# Designing a minibinder for a Rhodobacterales Tat pathway signal sequence domain protein

The target is a Tat pathway signal sequence domain protein from Rhodobacterales.

Target sequence: MLLGQEGAAQAAPSISVEMNQIQQHEGACQLTFMLRNTLESDIATLVFETVLLTKDGAVNRLTLFDMRDVPSGTPRVRQFNVPALACVDLGQVLINGVAECSGNALDAQTCIQALQFPSRIDVEILG

Starting binder sequence: MDREERLERRLRILIDKAIKLLDIYDGKYGGWTIEIEEVVVDDNYLEAKITFTKDGKTYKFIVENLEPTS

Structure prediction before any mutation:
């Protein structure tokens, strides 16, 4: 009997915030995020401090994204209309901090340590 | 906290973050004059255009608090 000793580390509990889609609307660029919370605690309020960067890396604006609640084990899709932004001008989304992260045993620091920012598209989340 | 109080607190956070960015760009901390212009409050967002001035240099930022549309 051969036993493969693969100490595959179980993925640590995390808050995944995926840049899922951007879509040009009249008068706004719509950003779609997919959130997955695998922590033990429900997140009651999650707010990101962000900087929207142009394709050449210049600051376009400073934005708080209010993601609302993100329950443990239940994915959330959050869509935002960024007014007066052409999607073609958006290069990256910089997460500069967490303005709020509430829930049992949660605070901004705990949530920052758990964050992951995957992207399905050319616009990446930096943080 | 009612919505107005929440939005005021969030605008203050945005202004503080803008100052931090400008301090990094300028390489010197403090001394910015702040003028808040064109405040728009809608069901899904607060947006403000803010002018920061120091030693004859002027920077304008759009700052906003966005709530999800769905």
């Amino acid at each position: 009997m051969l036993l493969g000793q693969e100490g595959a580390a179980q993925a640590a509990p995390s808050i995944s915030v995926e840049m899922n889609q951007i879509q040009q609307h009249e008068g706004a660029c719509q950003l779609t995020f997919m959130l997955r919370n695998t922590l033990e605690s429900d997140i009651a309020t999650l707010v990101f401090e962000t900087v929207l960067l142009t394709k050449d890396g210049a600051v376009n604006r400073l934005t708080l994204f209010d993601m609302r609640d993100v329950p443990s084990g239940t994915p959330r899709v959050r869509q935002f209309n960024v007014p007066a932004l052409a999607c073609v001008d958006l290069g990256q989304v910089l997460i500069n901090g967490v303005a709020e992260c509430s829930g049992n045993a949660l605070d901004a620091q705990t949530c920052i340590q758990a964050l992951q920012f995957p992207s399905r598209i050319d616009v990446e989340i930096l943080g | 906290m009612d919505r107005e109080e929440r939005l005021e607190r969030r605008l203050r956070i945005l202004i503080d973050k803008a100052i931090k960015l400008l301090d990094i760009y300028d390489g010197k901390y403090g001394g910015w004059t702040i003028e808040i212009e064109e405040v728009v409050v809608d069901d899904n967002y607060l947006e403000a255009k803010i002018t920061f001035t120091k030693d004859g240099k002027t920077y304008k930022f759009i700052v906003e608090n966005l709530e999800p549309t769905s």

Every structure here is predicted, and every binding outcome is inferred from those structures rather than measured.

## The binder's loops and first helix

The first design has alanine in place of Glu67, a binder loop residue that forms a salt bridge with target Arg68 and lies near the like charge of target Asp66. Judged against the parent sequence (the best so far, here the starting binder), its predicted hold on the target is far looser. No reliable bound arrangement emerges, and the mutation is dropped. The salt bridge may be worth more than relief from the nearby repulsion.

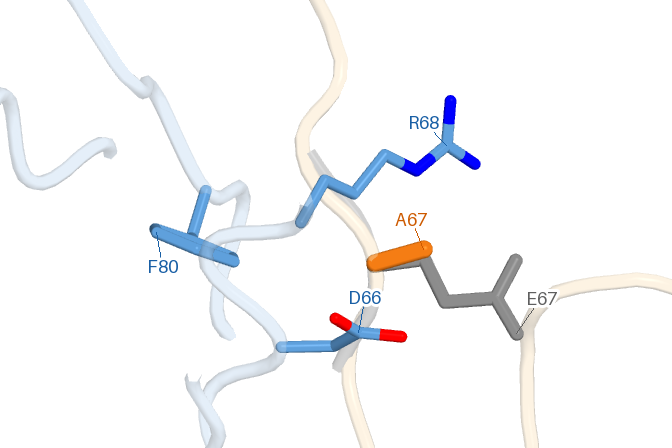
Alanine in place of binder Glu67, with the old side chain gray, the new one orange, and target Asp66, Arg68 and Phe80 blue. Each close-up shows one of several predicted models, with close polar atoms joined by dashes; the text goes by what most predictions agree on, which may be fewer bonds.

Next comes glutamate in place of Gly30, a binder loop residue with no consistent target contact. The predicted binding verdict is strongly unfavorable. Glutamate makes no lasting contact either, so the interface does not explain the result. Glycine adopts backbone angles that other residues resist, and this loop may need them.

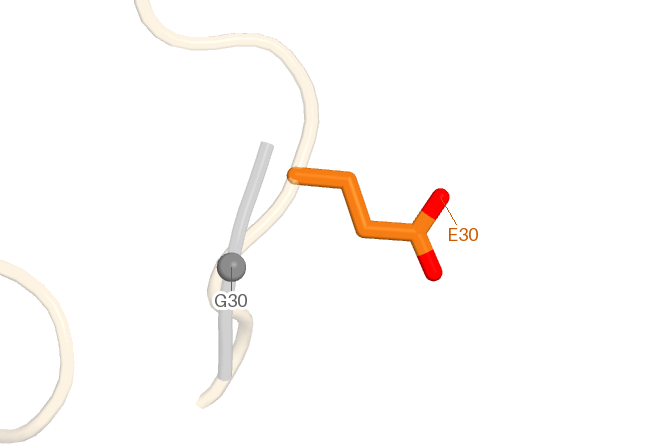
Glutamate in place of binder Gly30, with no target residue near enough to show.

Leu14, in the binder's first helix, rests against target Leu62, Thr63 and Leu64. The binder with valine in place of Leu14 is predicted to underperform the parent sequence by a wide margin. Its position on the target becomes uncertain. Valine is still nonpolar, but it is shorter and branches next to the backbone, so it probably reaches the patch poorly and suits the helix less.

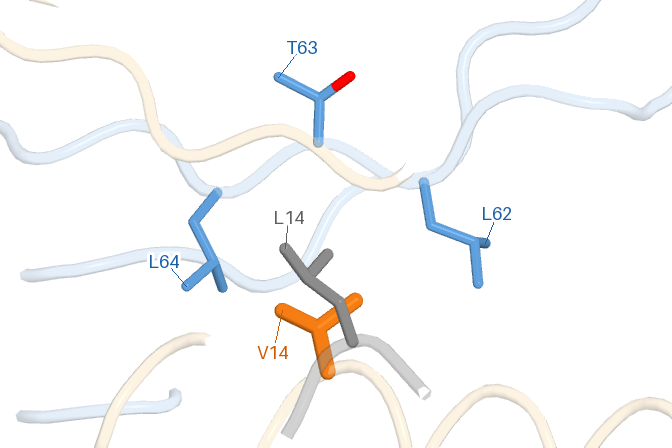
Valine in place of binder Leu14, beside target Leu62, Thr63 and Leu64.

Two turns along the helix, lysine goes in place of Leu21, which touches target Leu62. Against the parent sequence, this variant's modelled hold is looser. Lysine finds no regular partner, and binder Leu14 loses its contact with target Thr63. The likely cost is nonpolar packing given up with nothing to replace it.

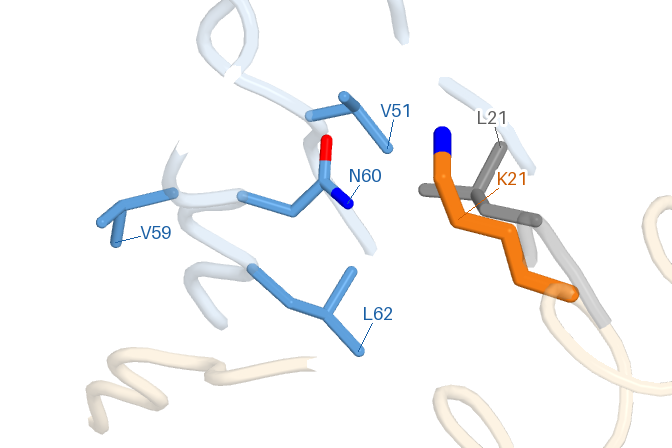
Lysine in place of binder Leu21, near target Val51, Val59, Asn60 and Leu62.

Another design combines glutamine in place of Leu21 with asparagine in place of Thr69. The leucine contacts target Leu62, while the threonine, in the binder's tail, hydrogen-bonds to the backbone of target Gln79 and leans on target Asn81. For this pair, the computed verdict is unfavorable. Gln21 only grazes target Asn60 and Leu62, while Asn69 keeps the backbone pairing and hydrogen-bonds to target Asn81. The binder's fourth strand gains contacts, but its Leu14 and Leu66 lose target Thr63 and Phe80, respectively. Lost packing may outweigh the gains, though this design cannot separate the two mutations.

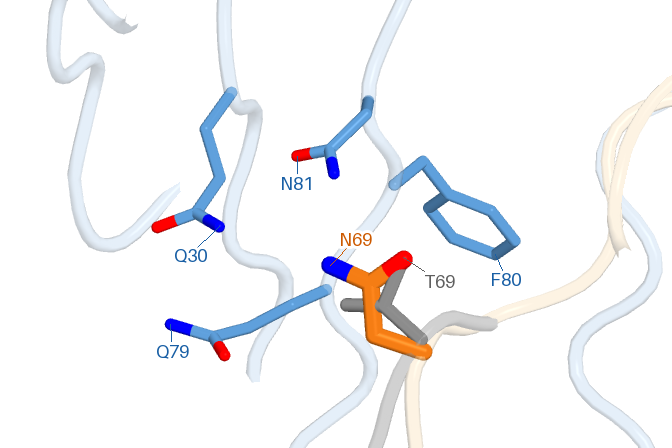
Asparagine in place of binder Thr69, with target Gln30, Gln79, Phe80 and Asn81.

Also in the tail, Pro68 nestles against target Arg68, Arg78 and Phe80. The binder with glutamine in place of Pro68 is expected to fall far short of the parent sequence. It has no convincing placement on the target. Proline's ring plausibly supplies both a compact packing surface and a backbone restraint, which flexible glutamine cannot reproduce.

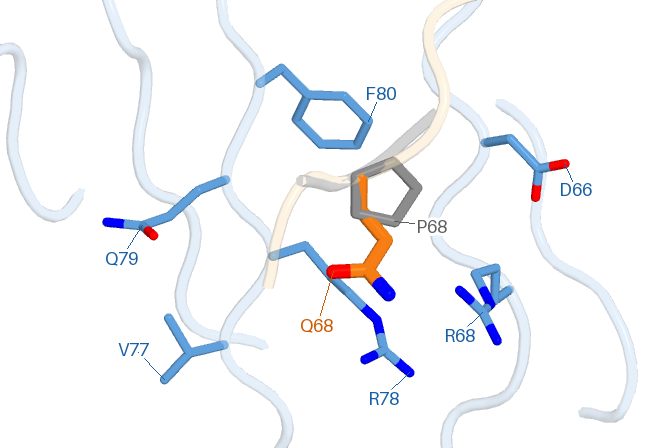
Glutamine in place of binder Pro68, among target residues including Arg68, Arg78 and Phe80.

Back on the helix, threonine goes in place of Leu21, the neighbor of target Leu62. Compared with the parent sequence, the predicted hold is much looser. Thr21 makes no persistent target contact, although binder Val63 now meets target Leu62. Beyond the lost leucine contact, threonine's low helix propensity may explain why the penalty is so large.

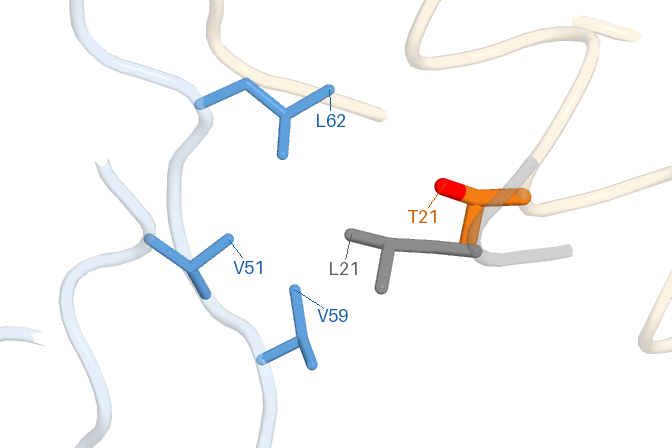
Threonine in place of binder Leu21, near target Val51, Val59 and Leu62.

## The strand and helix around target Leu62 and Leu64

The next design has serine in place of Asn65 and alanine in place of Glu67. Asn65, on the binder's fourth strand, touches target Leu64, and Glu67 pairs with target Arg68. Looking at both mutations, the predicted verdict is strongly unfavorable. Ser65 preserves the packing, but Ala67 merely brushes the target and has no salt bridge. Binder Tyr25 gains target Val59, while binder Tyr45 loses target Pro83. Since Ala67 alone carries a large penalty, serine need not be at fault.

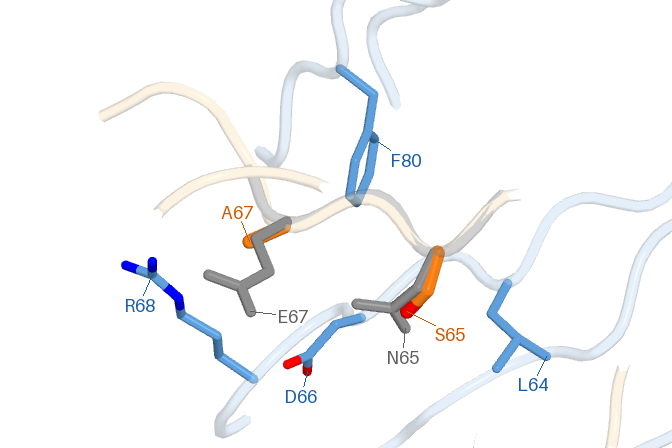
Serine in place of binder Asn65 and alanine in place of Glu67, with target Leu64, Asp66, Arg68 and Phe80.

Asparagine in place of Leu14 alters the helix residue that covers target Leu62, Thr63 and Leu64. This binder is predicted to underperform the parent sequence severely. No dependable complex is modelled. Asparagine resembles leucine in shape but is polar, so together with valine it suggests that the position needs both reach and nonpolar character.

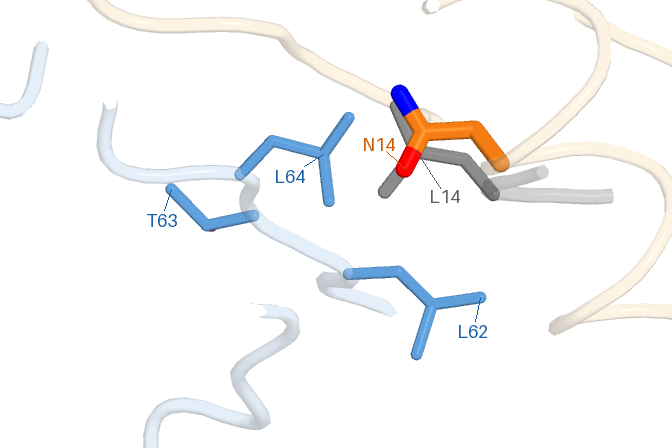
Asparagine in place of binder Leu14, facing target Leu62, Thr63 and Leu64.

On the fourth strand, aspartate goes in place of Glu64. The glutamate pairs its backbone with target Leu62 and Leu64, and lies against target Arg61 and Thr63, forming a salt bridge with the first and a hydrogen bond with the second. Judged against the parent sequence, the computed hold is far looser. Asp64 retains the polar interactions but no longer packs against target Arg61. Glutamate's extra methylene probably provides that packing and a more comfortable salt bridge geometry.

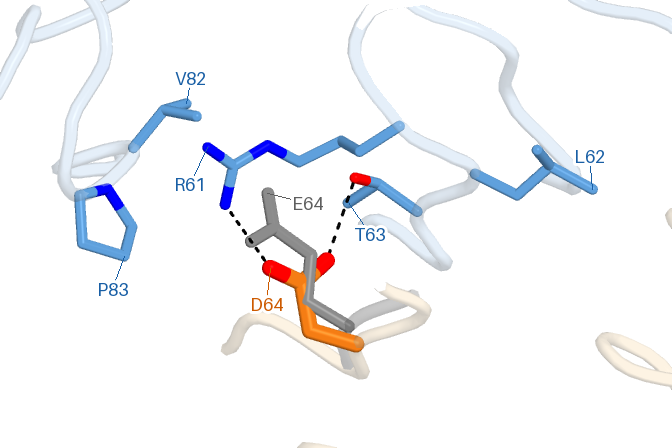
Aspartate in place of binder Glu64, with target residues including Arg61, Leu62 and Thr63.

Still working from the starting binder, the next design has glutamate in place of Lys17, a helix residue that lies against target Glu49 and forms a salt bridge with it. The predicted verdict is favorable, and this design becomes the parent sequence. Despite the like charges, Glu17 packs against target Glu49 and Leu62, and hydrogen-bonds to target Asn96 and the backbone of target Thr50. Binder Ile13 gains target Leu64 and Ala99, and binder Phe61 gains target Val59. These additions apparently outweigh the lost charge pair.

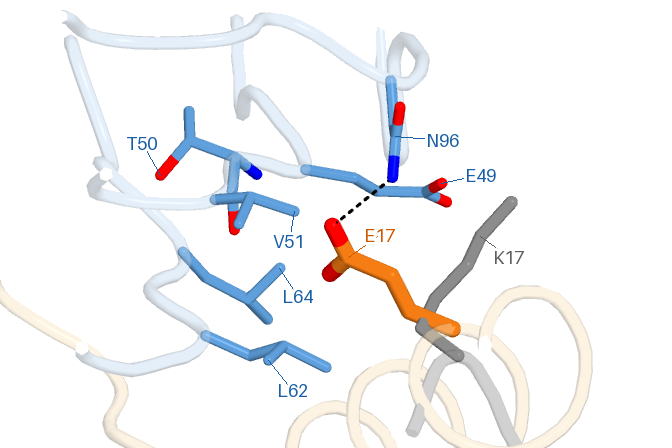
Glutamate in place of binder Lys17, among target residues including Glu49, Thr50, Leu62 and Asn96.

Binder Ile62, on the fourth strand, touches target Arg61 and shares a backbone hydrogen bond with target Leu62. The binder with proline in place of Ile62 is predicted to trail the new parent sequence badly. Both contacts survive, but packing is lost between binder Arg10, Ile13 and Glu64 and target Val47, Leu64 and Arg61, respectively. Proline lacks an amide hydrogen and fits strands poorly, so it may distort how the binder sits.

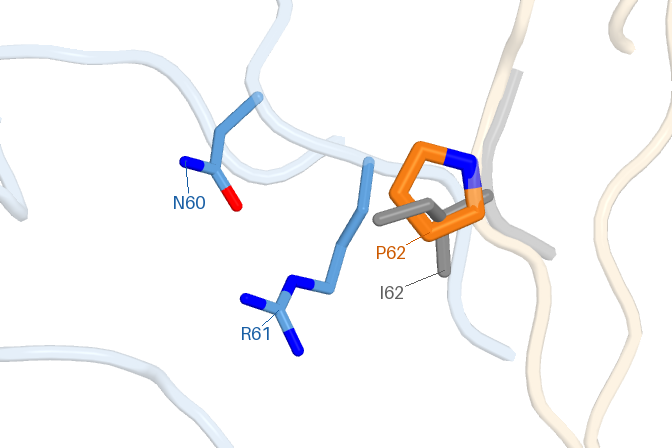
Proline in place of binder Ile62, next to target Asn60 and Arg61.

Tyrosine in place of Ile62 now accompanies arginine in place of Glu67, changing the binder residues that meet target Arg61 and Arg68. Against the parent sequence, the modelled hold is much looser. Tyr62 keeps isoleucine's contacts, whereas Arg67 loses the salt bridge and scarcely reaches target Phe80. Binder Ser70 gains a hydrogen bond to target Gln79, but binder Arg10 and Ile13 lose packing. The missing salt bridge is a plausible cause, as with alanine, though tyrosine may contribute.

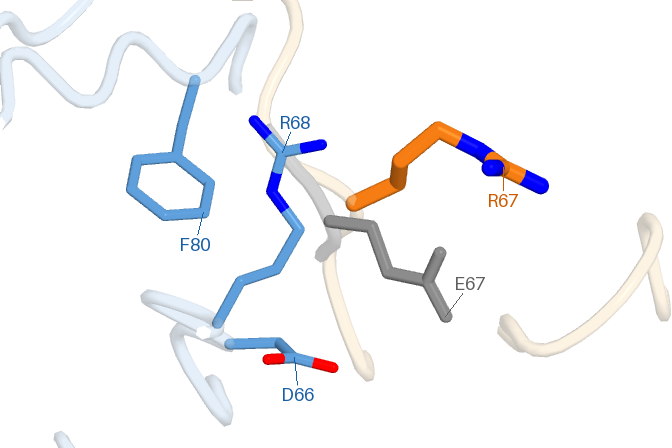
Arginine in place of binder Glu67, with target Asp66, Arg68 and Phe80.

## The third strand and the helix face near target Glu49

Glycine in place of Glu47 changes a position on the binder's third strand that has no regular contact with the target. The computed verdict is favorable, and Gly47 joins Glu17 in the parent sequence. Glycine makes no consistent contact either, and binder Glu64 loses its hydrogen bond to target Thr63. The contacts do not explain the gain.

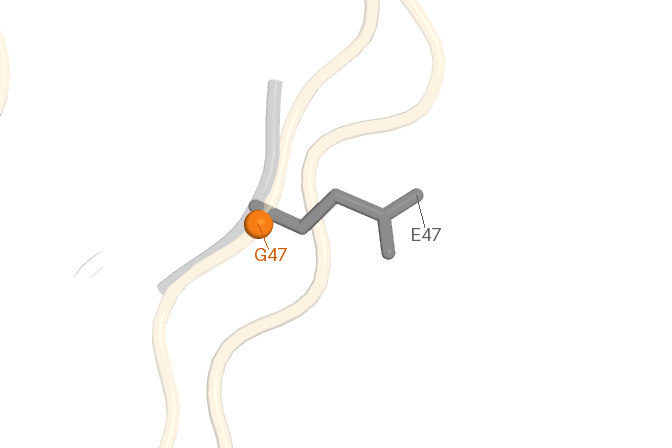
Glycine in place of binder Glu47, with no target residue close enough to draw.

On the helix, methionine in place of Glu17 comes with glutamine in place of Leu21. In the current parent, Glu17 sits against the like-charged target Glu49, and Leu21 against target Leu62. This binder is predicted to outbind the parent sequence, and both mutations are carried forward. Met17 lies across target Glu49, Leu62 and Leu64, while Gln21 only skims target Val59 and Leu62. Binder Ile13 loses target Glu49, and binder Leu14 loses target Leu62 and Thr63. Methionine removes a repulsion and may supply packing that makes Leu21 dispensable, but neither mutation is tested alone.

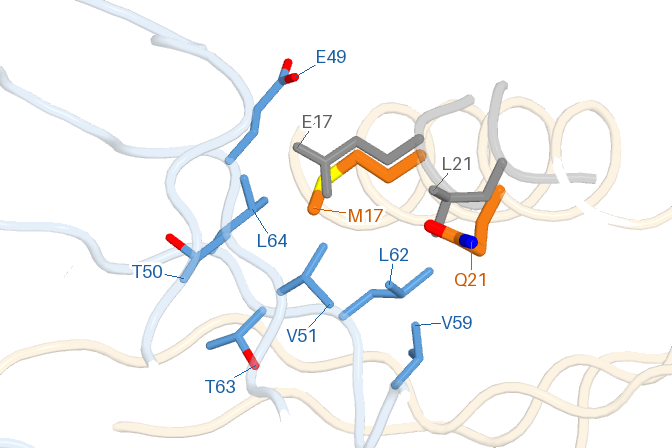
Methionine in place of binder Glu17 and glutamine in place of Leu21, with target residues including Glu49, Val59, Leu62 and Leu64.

## The surface around target Gln79 and Phe80

Asparagine in place of Thr69 now appears by itself, at the tail position that hydrogen-bonds to the backbone of target Gln79. Judged against the parent sequence, the predicted hold is neither firmer nor looser, so threonine stays. Asn69 keeps the backbone pairing and packs against target Gln79, while exchanging the other hydrogen bond for one to target Asn81. The trade appears roughly even.

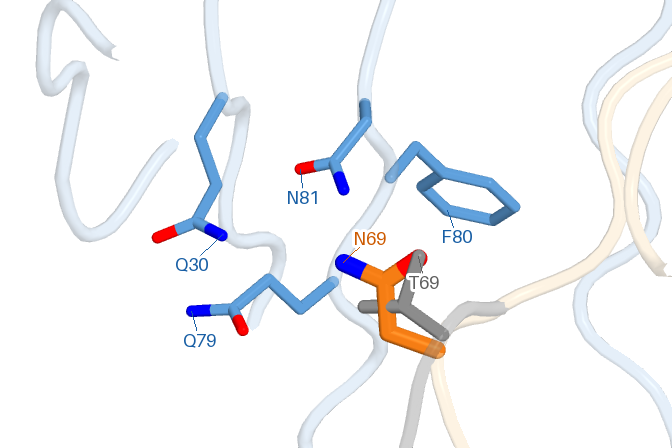
Asparagine in place of binder Thr69, beside target Gln30, Gln79, Phe80 and Asn81.

Another design has tryptophan in place of Leu14 and tyrosine in place of Leu66. Binder Leu14 now touches target Leu64. Binder Leu66, on the fourth strand, sits among target Thr63, Phe65, Phe80 and Val82, and pairs its backbone with target Leu64 and Asp66. The predicted verdict is strongly unfavorable. No trustworthy bound arrangement results. Either ring could crowd a site suited to leucine, and their effects cannot be separated.

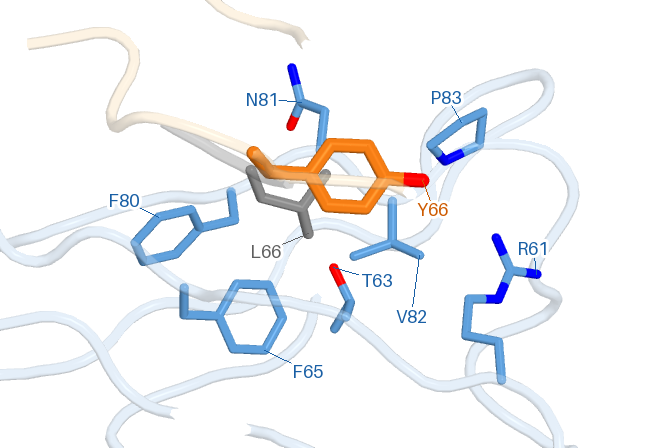
Tyrosine in place of binder Leu66, among target residues including Thr63, Phe65, Phe80 and Val82.

Phenylalanine in place of Leu66 changes only the residue in that largely nonpolar pocket. This binder is expected to underperform the parent sequence. Phe66 keeps leucine's contacts and adds target Pro83, while binder Arg10 and Leu14 gain packing against target Asp66 and Thr63, respectively. The extra contacts do not account for the decline; the rigid ring may simply fit less comfortably. Leucine stays.

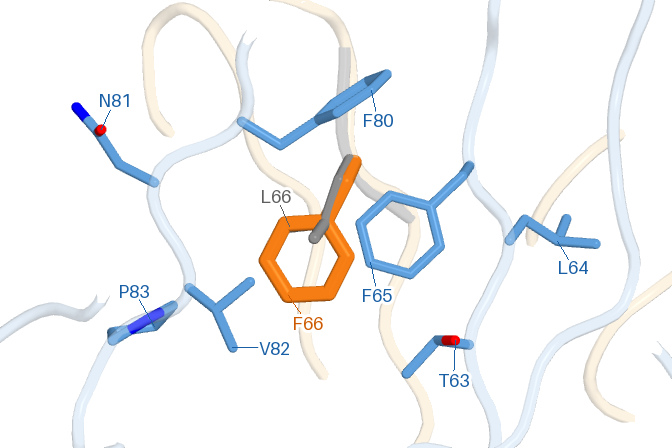
Phenylalanine in place of binder Leu66, with target residues including Phe65, Phe80, Val82 and Pro83.

## The whole interface

The best design carries Met17, Gln21 and Gly47. Its interface is modelled with confidence, and its predicted binding is far better than that of the starting binder.

Final binder sequence: MDREERLERRLRILIDMAIKQLDIYDGKYGGWTIEIEEVVVDDNYLGAKITFTKDGKTYKFIVENLEPTS

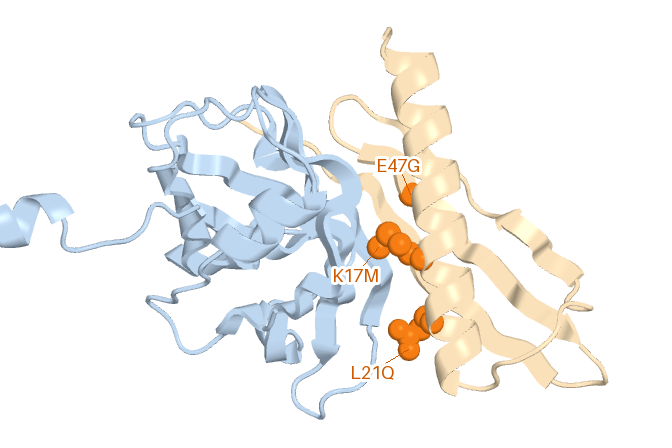
The final complex, with the target pale blue, the binder pale orange and the side chains that differ from the start as orange spheres.

The predictions favor a binder strand whose positions 62, 64 and 66 pair with the backbone of target Leu62, Leu64 and Asp66. Along it, they prefer isoleucine to proline at 62, glutamate to aspartate at 64 beside target Arg61, and leucine to an aromatic ring at 66. In the binder's tail, they favor Glu67 opposite target Arg68 and Pro68 against target Phe80, while position 69 accepts threonine or asparagine.

On the binder's helix, the predictions favor nonpolar cover for target Leu62 and Leu64, best supplied here by Leu14 and Met17. Glutamine at 21 is accepted alongside Met17, whereas every design that replaces Leu21 while retaining Lys17 fares worse. Away from the interface, glycine is preferred at binder positions 30 and 47. The changes they most consistently disfavor are shortening Leu14 or making it polar, enlarging Leu66, and removing the negative charge of Glu67.